# Side-chain substitutions in a minibinder against BgtE-5843

Target, BgtE-5843 from Blumeria graminis: MRPFQLLSAIAIFLSLETVEAAAYWNCNGTPIPDERARSAARLAFSFVPNTVHGYPSVYRVEYPGVEFGTLRTFPIKNSDESWQGGNVDYYVLANIGLSVMEVFVVEANNKRCTKVAG

Starting binder: NNEDNLTVKEYLEKAKELIKLQRKISKLFEKEIKRLKKSGKDPELYKLYKKLHKMVRKKFKQLMAPGSDFTKKQYKKIKKALEEIIENLEN

All structures and effects described here were computed by prediction, and none was measured.

1. The first mutant, I19N/F29Y, altered helix 1 of the binder, where I19 had rested on target F68 and F29 had grazed target I10. Predicted binding was essentially unchanged, and the starting sequence remained the working design. N19 only brushed target V66 and F68, while Y29 settled against I10 and binder L45 left target P3. The losses and the gain may have offset each other.

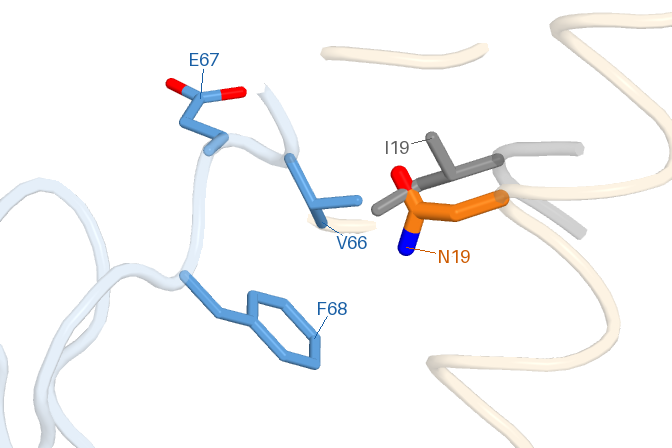
I19N beside target V66, E67 and F68, with the old side chain in gray, the new one in orange and target residues in blue. Here and below, any dashes link polar atoms that lie close in one sampled model; the text counts only contacts that most of the models share.

2. F60N/I78L replaced binder F60, which lay against target F13 from helix 2, and I78, which lightly touched target F13 and L16 from helix 3. The calculation disfavored the pair, and it was dropped. The mutant could not be placed reliably on the target. Exchanging an aromatic ring for a small polar amide plausibly weakened the nonpolar enclosure of F13, although I78L may have contributed.

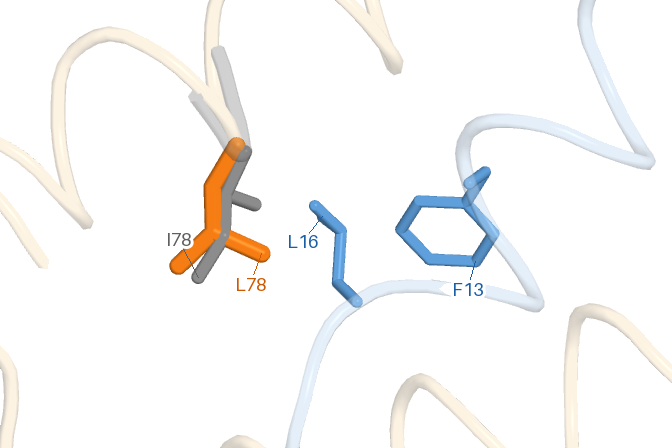
I78L near target F13 and L16, with the mutant laid onto the earlier design's pose.

3. In L6I/V8M, the original binder L6 had formed a backbone-to-backbone hydrogen bond with target R112 from the N-terminal loop, and V8 in helix 1 had contacted target Y91 and F104. Predicted affinity was higher, and this mutant became the working design. I6 kept the hydrogen bond and also lay against R112. M8 reached target Y59 and L93 as well as Y91 and F104, and its backbone bonded to that of target N110. Binder L45, L48 and F70 lost contacts elsewhere. The long, flexible methionine probably filled this largely aromatic patch better than valine, but the effects of the two substitutions were not separated.

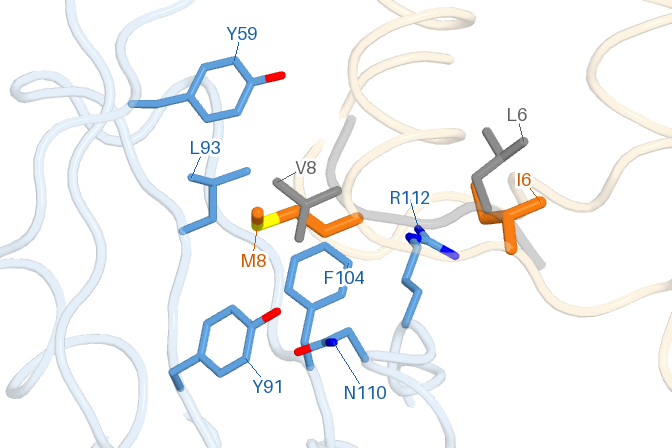
V8M and L6I among target Y59, Y91, L93, F104, N110 and R112.

4. E32L/I85H changed binder E32 in helix 1, which had touched target M1, and I85 in helix 3, which had covered target A9, I10 and F13. The calculation showed no clear preference, so neither substitution was kept. The binder shifted, leaving H85 against target P3 and L6, and L32 just within reach of that same leucine. Binder Y11 gained a hydrogen bond to target E102, while L12, K16 and L52 lost contacts. The new pose apparently traded one set of interactions for another of similar worth.

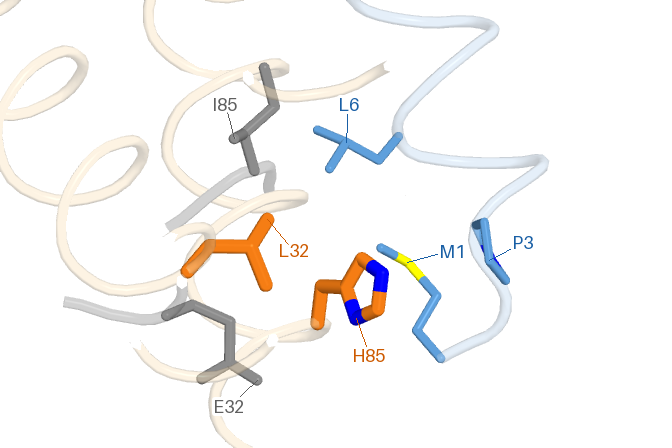
I85H and E32L near target M1, P3 and L6, with the old binder laid onto the new pose.

5. M8P replaced the binder methionine that spanned target Y59, Y91, L93 and F104 and bonded to the N110 backbone. Predicted binding was reduced, and methionine stayed. P8 retained only Y91 and F104, and new contacts by binder L12, L45 and L48 did not make up the difference. Proline has a short reach and no backbone amide hydrogen, which could explain the loss of both the wider packing and the hydrogen bond.

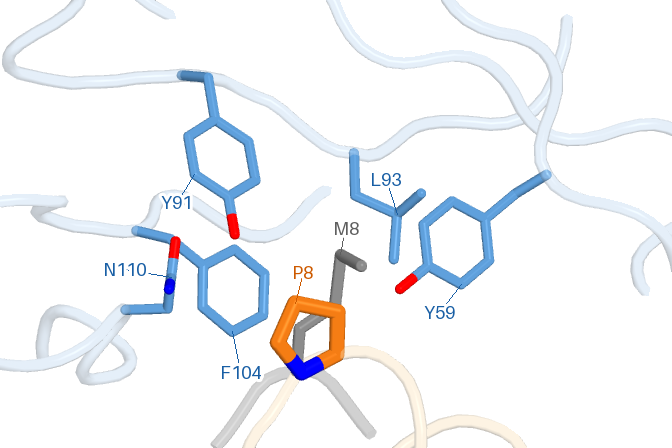
M8P with target Y59, Y91, L93, F104 and N110.

6. L63M/L82R exchanged two binder leucines: L63 in helix 2 had met target F13, L16 and T18, and L82 in helix 3 had met F13. Predicted affinity was far lower, and the mutant was set aside. No dependable pose emerged. A charged arginine in the nonpolar surroundings of F13 seemed a likelier cause than the conservative methionine, though neither was tested alone.

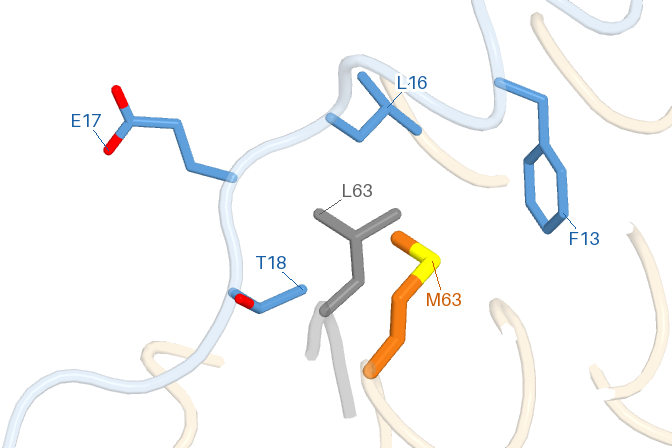
L63M beside target F13, L16, E17 and T18.

7. I19Y altered the helix 1 isoleucine that leaned on target F68. Predicted binding improved, and the substitution entered the working design. Y19 contacted target Y63 and V66 in addition to F68. Binder Y11 also gained target F104, while K59 lost target T18. A broad aromatic ring probably covered this target loop more fully than isoleucine, consistent with the faint contact made by the small asparagine in mutant 1.

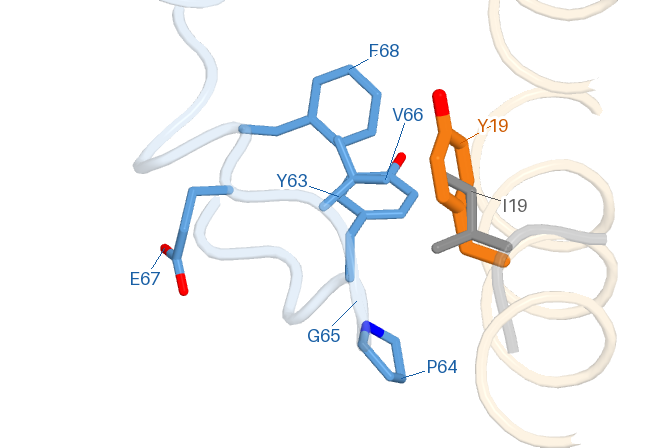
I19Y with target Y63, P64, G65, V66, E67 and F68.

8. Y11F removed the hydroxyl from binder Y11, a helix 1 residue lying against target L93, E102 and F104. The calculation disfavored it, and tyrosine was retained. F11 touched the same residues, so the contacts did not explain the result. The hydroxyl may have suited the nearby E102 carboxylate, although the working design showed no hydrogen bond between them.

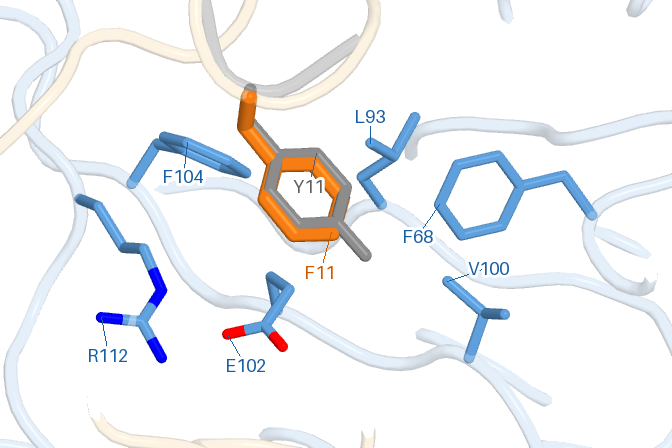
Y11F among target F68, L93, V100, E102, F104 and R112.

9. L52M changed a helix 2 leucine that sat against target L7 and I10. Predicted affinity stayed about level, and leucine was kept. M52 held both contacts and added target L6, while binder Y11 reached target V100. Either nonpolar side chain appeared adequate for this face of the target helix.

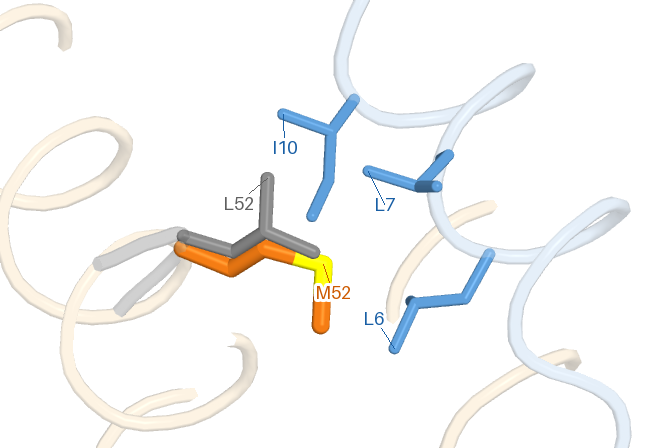
L52M beside target L6, L7 and I10.

10. N2W replaced an asparagine in the binder's N-terminal loop that had hydrogen-bonded to target N28. The calculation favored this mutant, which became the working design. W2 made no persistent contact with the target, and binder Y49 and N91 both lost their interactions with target M1. The contacts offered no explanation for the gain.

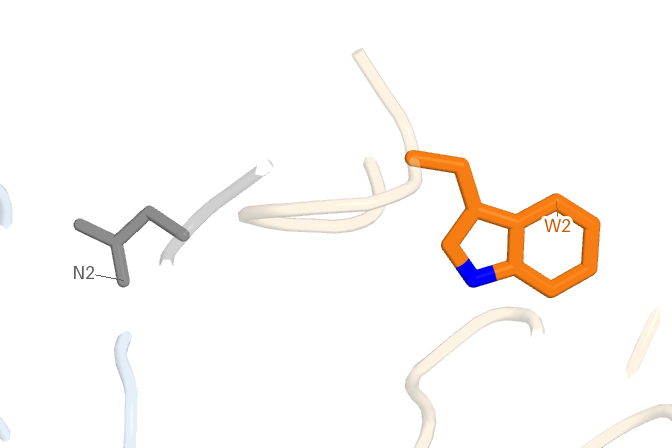
N2W, with the old binder laid onto the new pose and no target residue close enough to be drawn.

11. F70Q lay in the loop between binder helices 2 and 3, where F70 had made only glancing contact with target R112. Predicted binding was greatly reduced, and phenylalanine stayed. The mutant had no trustworthy placement on the target. So slight a contact could hardly account for the loss, and the ring may instead have supported the binder's own fold or the shape of this loop.

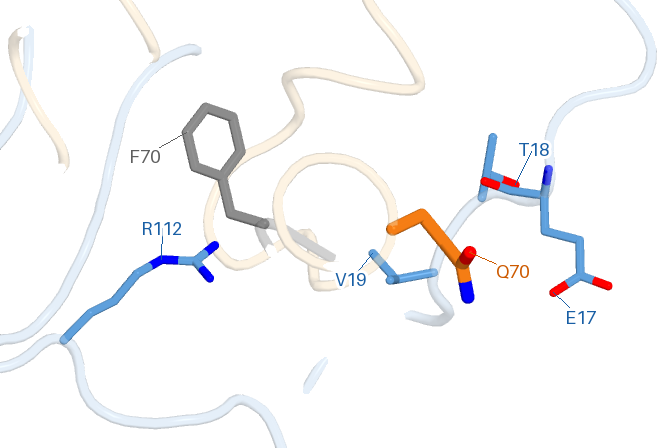
F70Q near target E17, T18, V19 and R112, with the mutant laid onto the earlier design's pose.

12. A15R replaced a helix 1 alanine that abutted target F68. There was little change in predicted affinity, and the working design stood. R15 lay against target Y63 instead. Binder W2 picked up target N28, V105 and A108, but I6 no longer packed against target R112, and L12 lost target F68 and L93. The larger side chain seemed to redistribute contacts without net benefit.

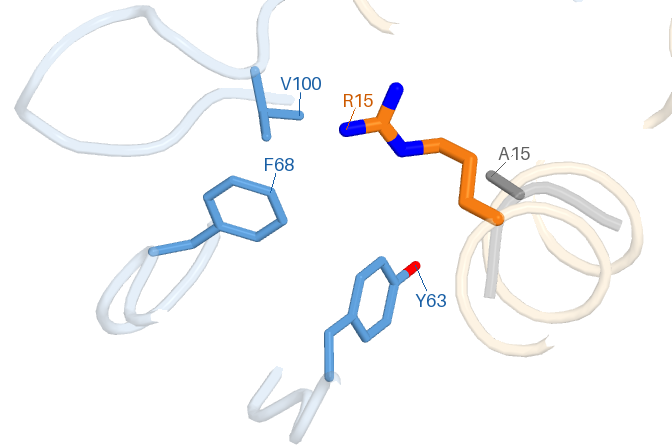
A15R with target Y63, F68 and V100.

13. E3D/Q74K altered binder E3, a loop residue with no lasting target contact, and Q74 in helix 3, which hydrogen-bonded to the backbone of target E17. Predicted binding was about the same, and the pair was not carried forward. D3 likewise found no steady partner, K74 kept the bond, and binder Q62 gained target T18. Glutamine and lysine can both donate a hydrogen bond to a backbone carbonyl, which probably made them interchangeable here.

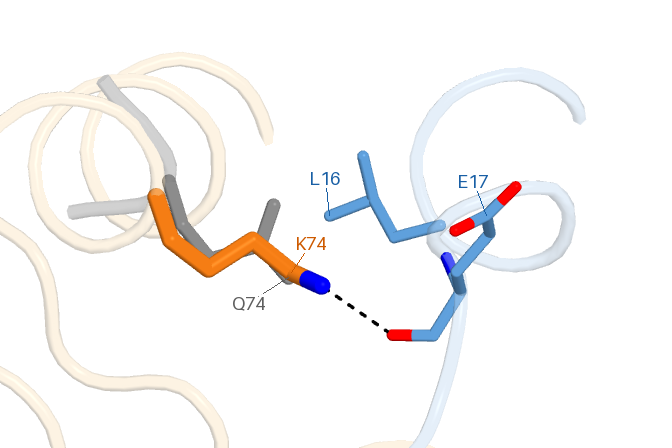
Q74K beside target L16 and E17.

14. E84D shortened a helix 3 glutamate that only skimmed target A9. The calculation was indifferent, and glutamate remained. D84 made the same marginal contact, and binder Y49 regained target M1. Side-chain length presumably mattered little at this edge of the interface when the charge was conserved.

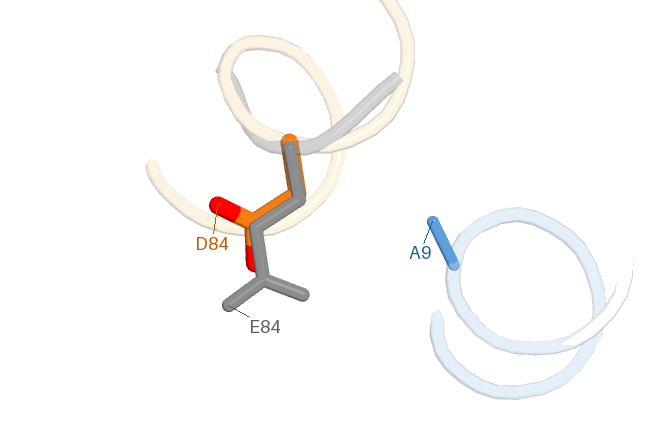
E84D next to target A9.

15. A81V enlarged a helix 3 alanine that sat against target F13. Predicted affinity was essentially unchanged, so alanine was kept. V81 touched target I12 as well as F13, and binder Q62 met target T18. The site apparently had room for a slightly larger nonpolar group but gained little from it.

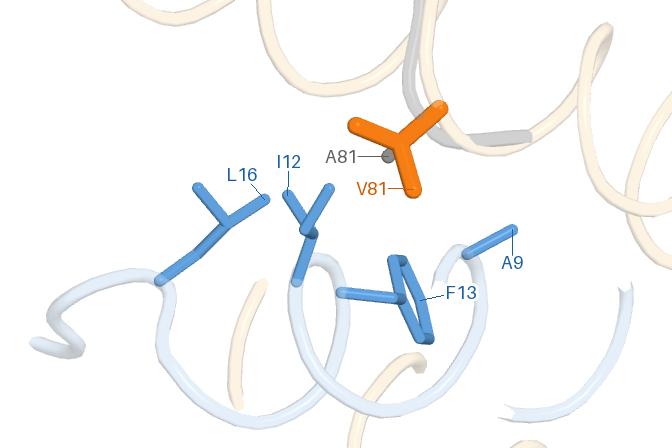
A81V among target A9, I12, F13 and L16.

16. K59W replaced a helix 2 lysine that lay along target F13, L14 and L16 and hydrogen-bonded to the backbones of the latter two. The calculation neither favored nor disfavored it, and lysine stayed. W59 bonded to the backbones of target F13 and L16 and packed against F13, L14 and T18. Binder L48 gained target L7, while M55 lost target L14. Both side chains combine a nonpolar body with a hydrogen-bond donor, which may have let them serve the same role.

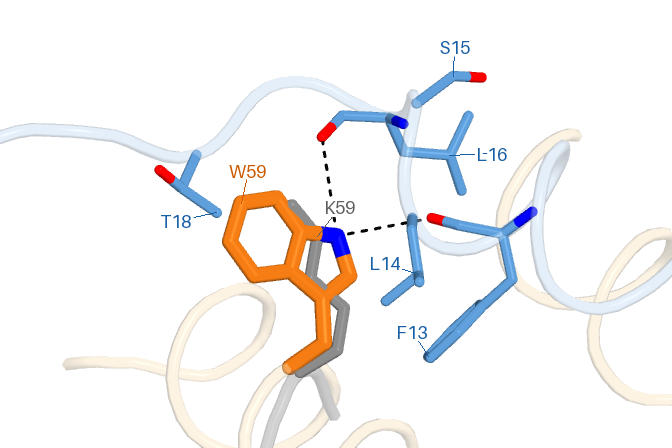
K59W with target F13, L14, S15, L16 and T18.

17. I6L/N88L changed binder I6, which both packed against target R112 and bonded to its backbone, and N88 in helix 3, which touched target Q5 and L6. Predicted affinity was lower, and the pair was discarded. The restored leucine at position 6 kept the hydrogen bond but lost the packing, while L88 kept the asparagine's neighbors. Binder L12 lost target F68, and W2 gained target A108 and K111. Together with mutant 3, this suggested that β-branched isoleucine suited the strand-like pairing, but a cost from N88L could not be excluded.

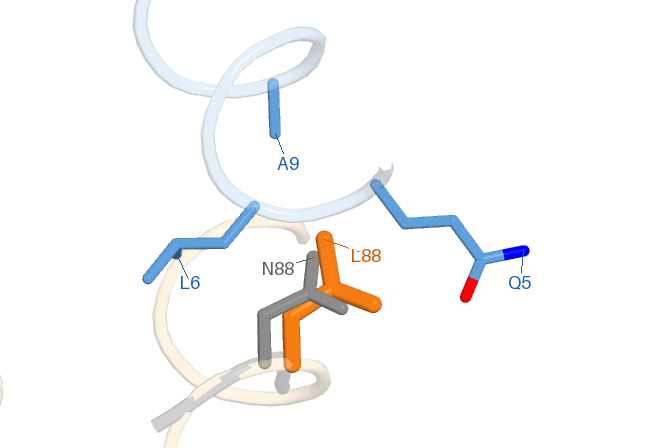
N88L beside target Q5, L6 and A9.

The best design overall was mutant 10, which carried N2W/L6I/V8M/I19Y relative to the start. Its predicted affinity was far higher than that of the starting binder, and its interface was modelled with confidence.

Final binder: NWEDNITMKEYLEKAKELYKLQRKISKLFEKEIKRLKKSGKDPELYKLYKKLHKMVRKKFKQLMAPGSDFTKKQYKKIKKALEEIIENLEN

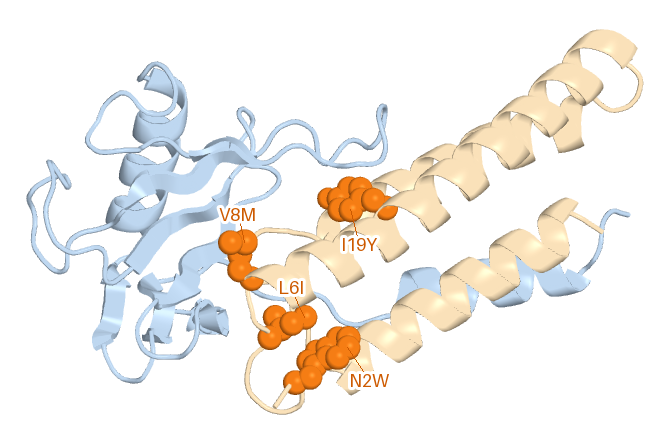
The whole final complex, with the target in pale blue, the binder in pale orange and the side chains that differ from the start as orange spheres.

The predictions favored a binder that covered two largely nonpolar surfaces of BgtE-5843. On the target's strands and adjoining loop, they favored a long, flexible methionine at binder position 8 against Y59, Y91, L93 and F104, tyrosine over phenylalanine at 11 beside E102, and a broad tyrosine ring at 19 against V66 and F68. Binder positions 6 and 8 paired through their backbones with target R112 and N110, and isoleucine was the probable preference at 6.

On the target's N-terminal helix, F13 was enclosed by the nonpolar binder residues V56, F60, L63, A81, L82 and I85, while hydrogen-bond donors at 59 and 74 engaged the nearby target backbone. Larger side chains at binder positions 15, 59 and 81 were tolerated without predicted benefit. Tryptophan at 2 and phenylalanine at 70 were favored for reasons that their target contacts did not reveal. The calculations argued against proline at binder position 8, against glutamine at 70 and, on the evidence of paired substitutions, against polar or charged side chains at 60 and 82 beside target F13.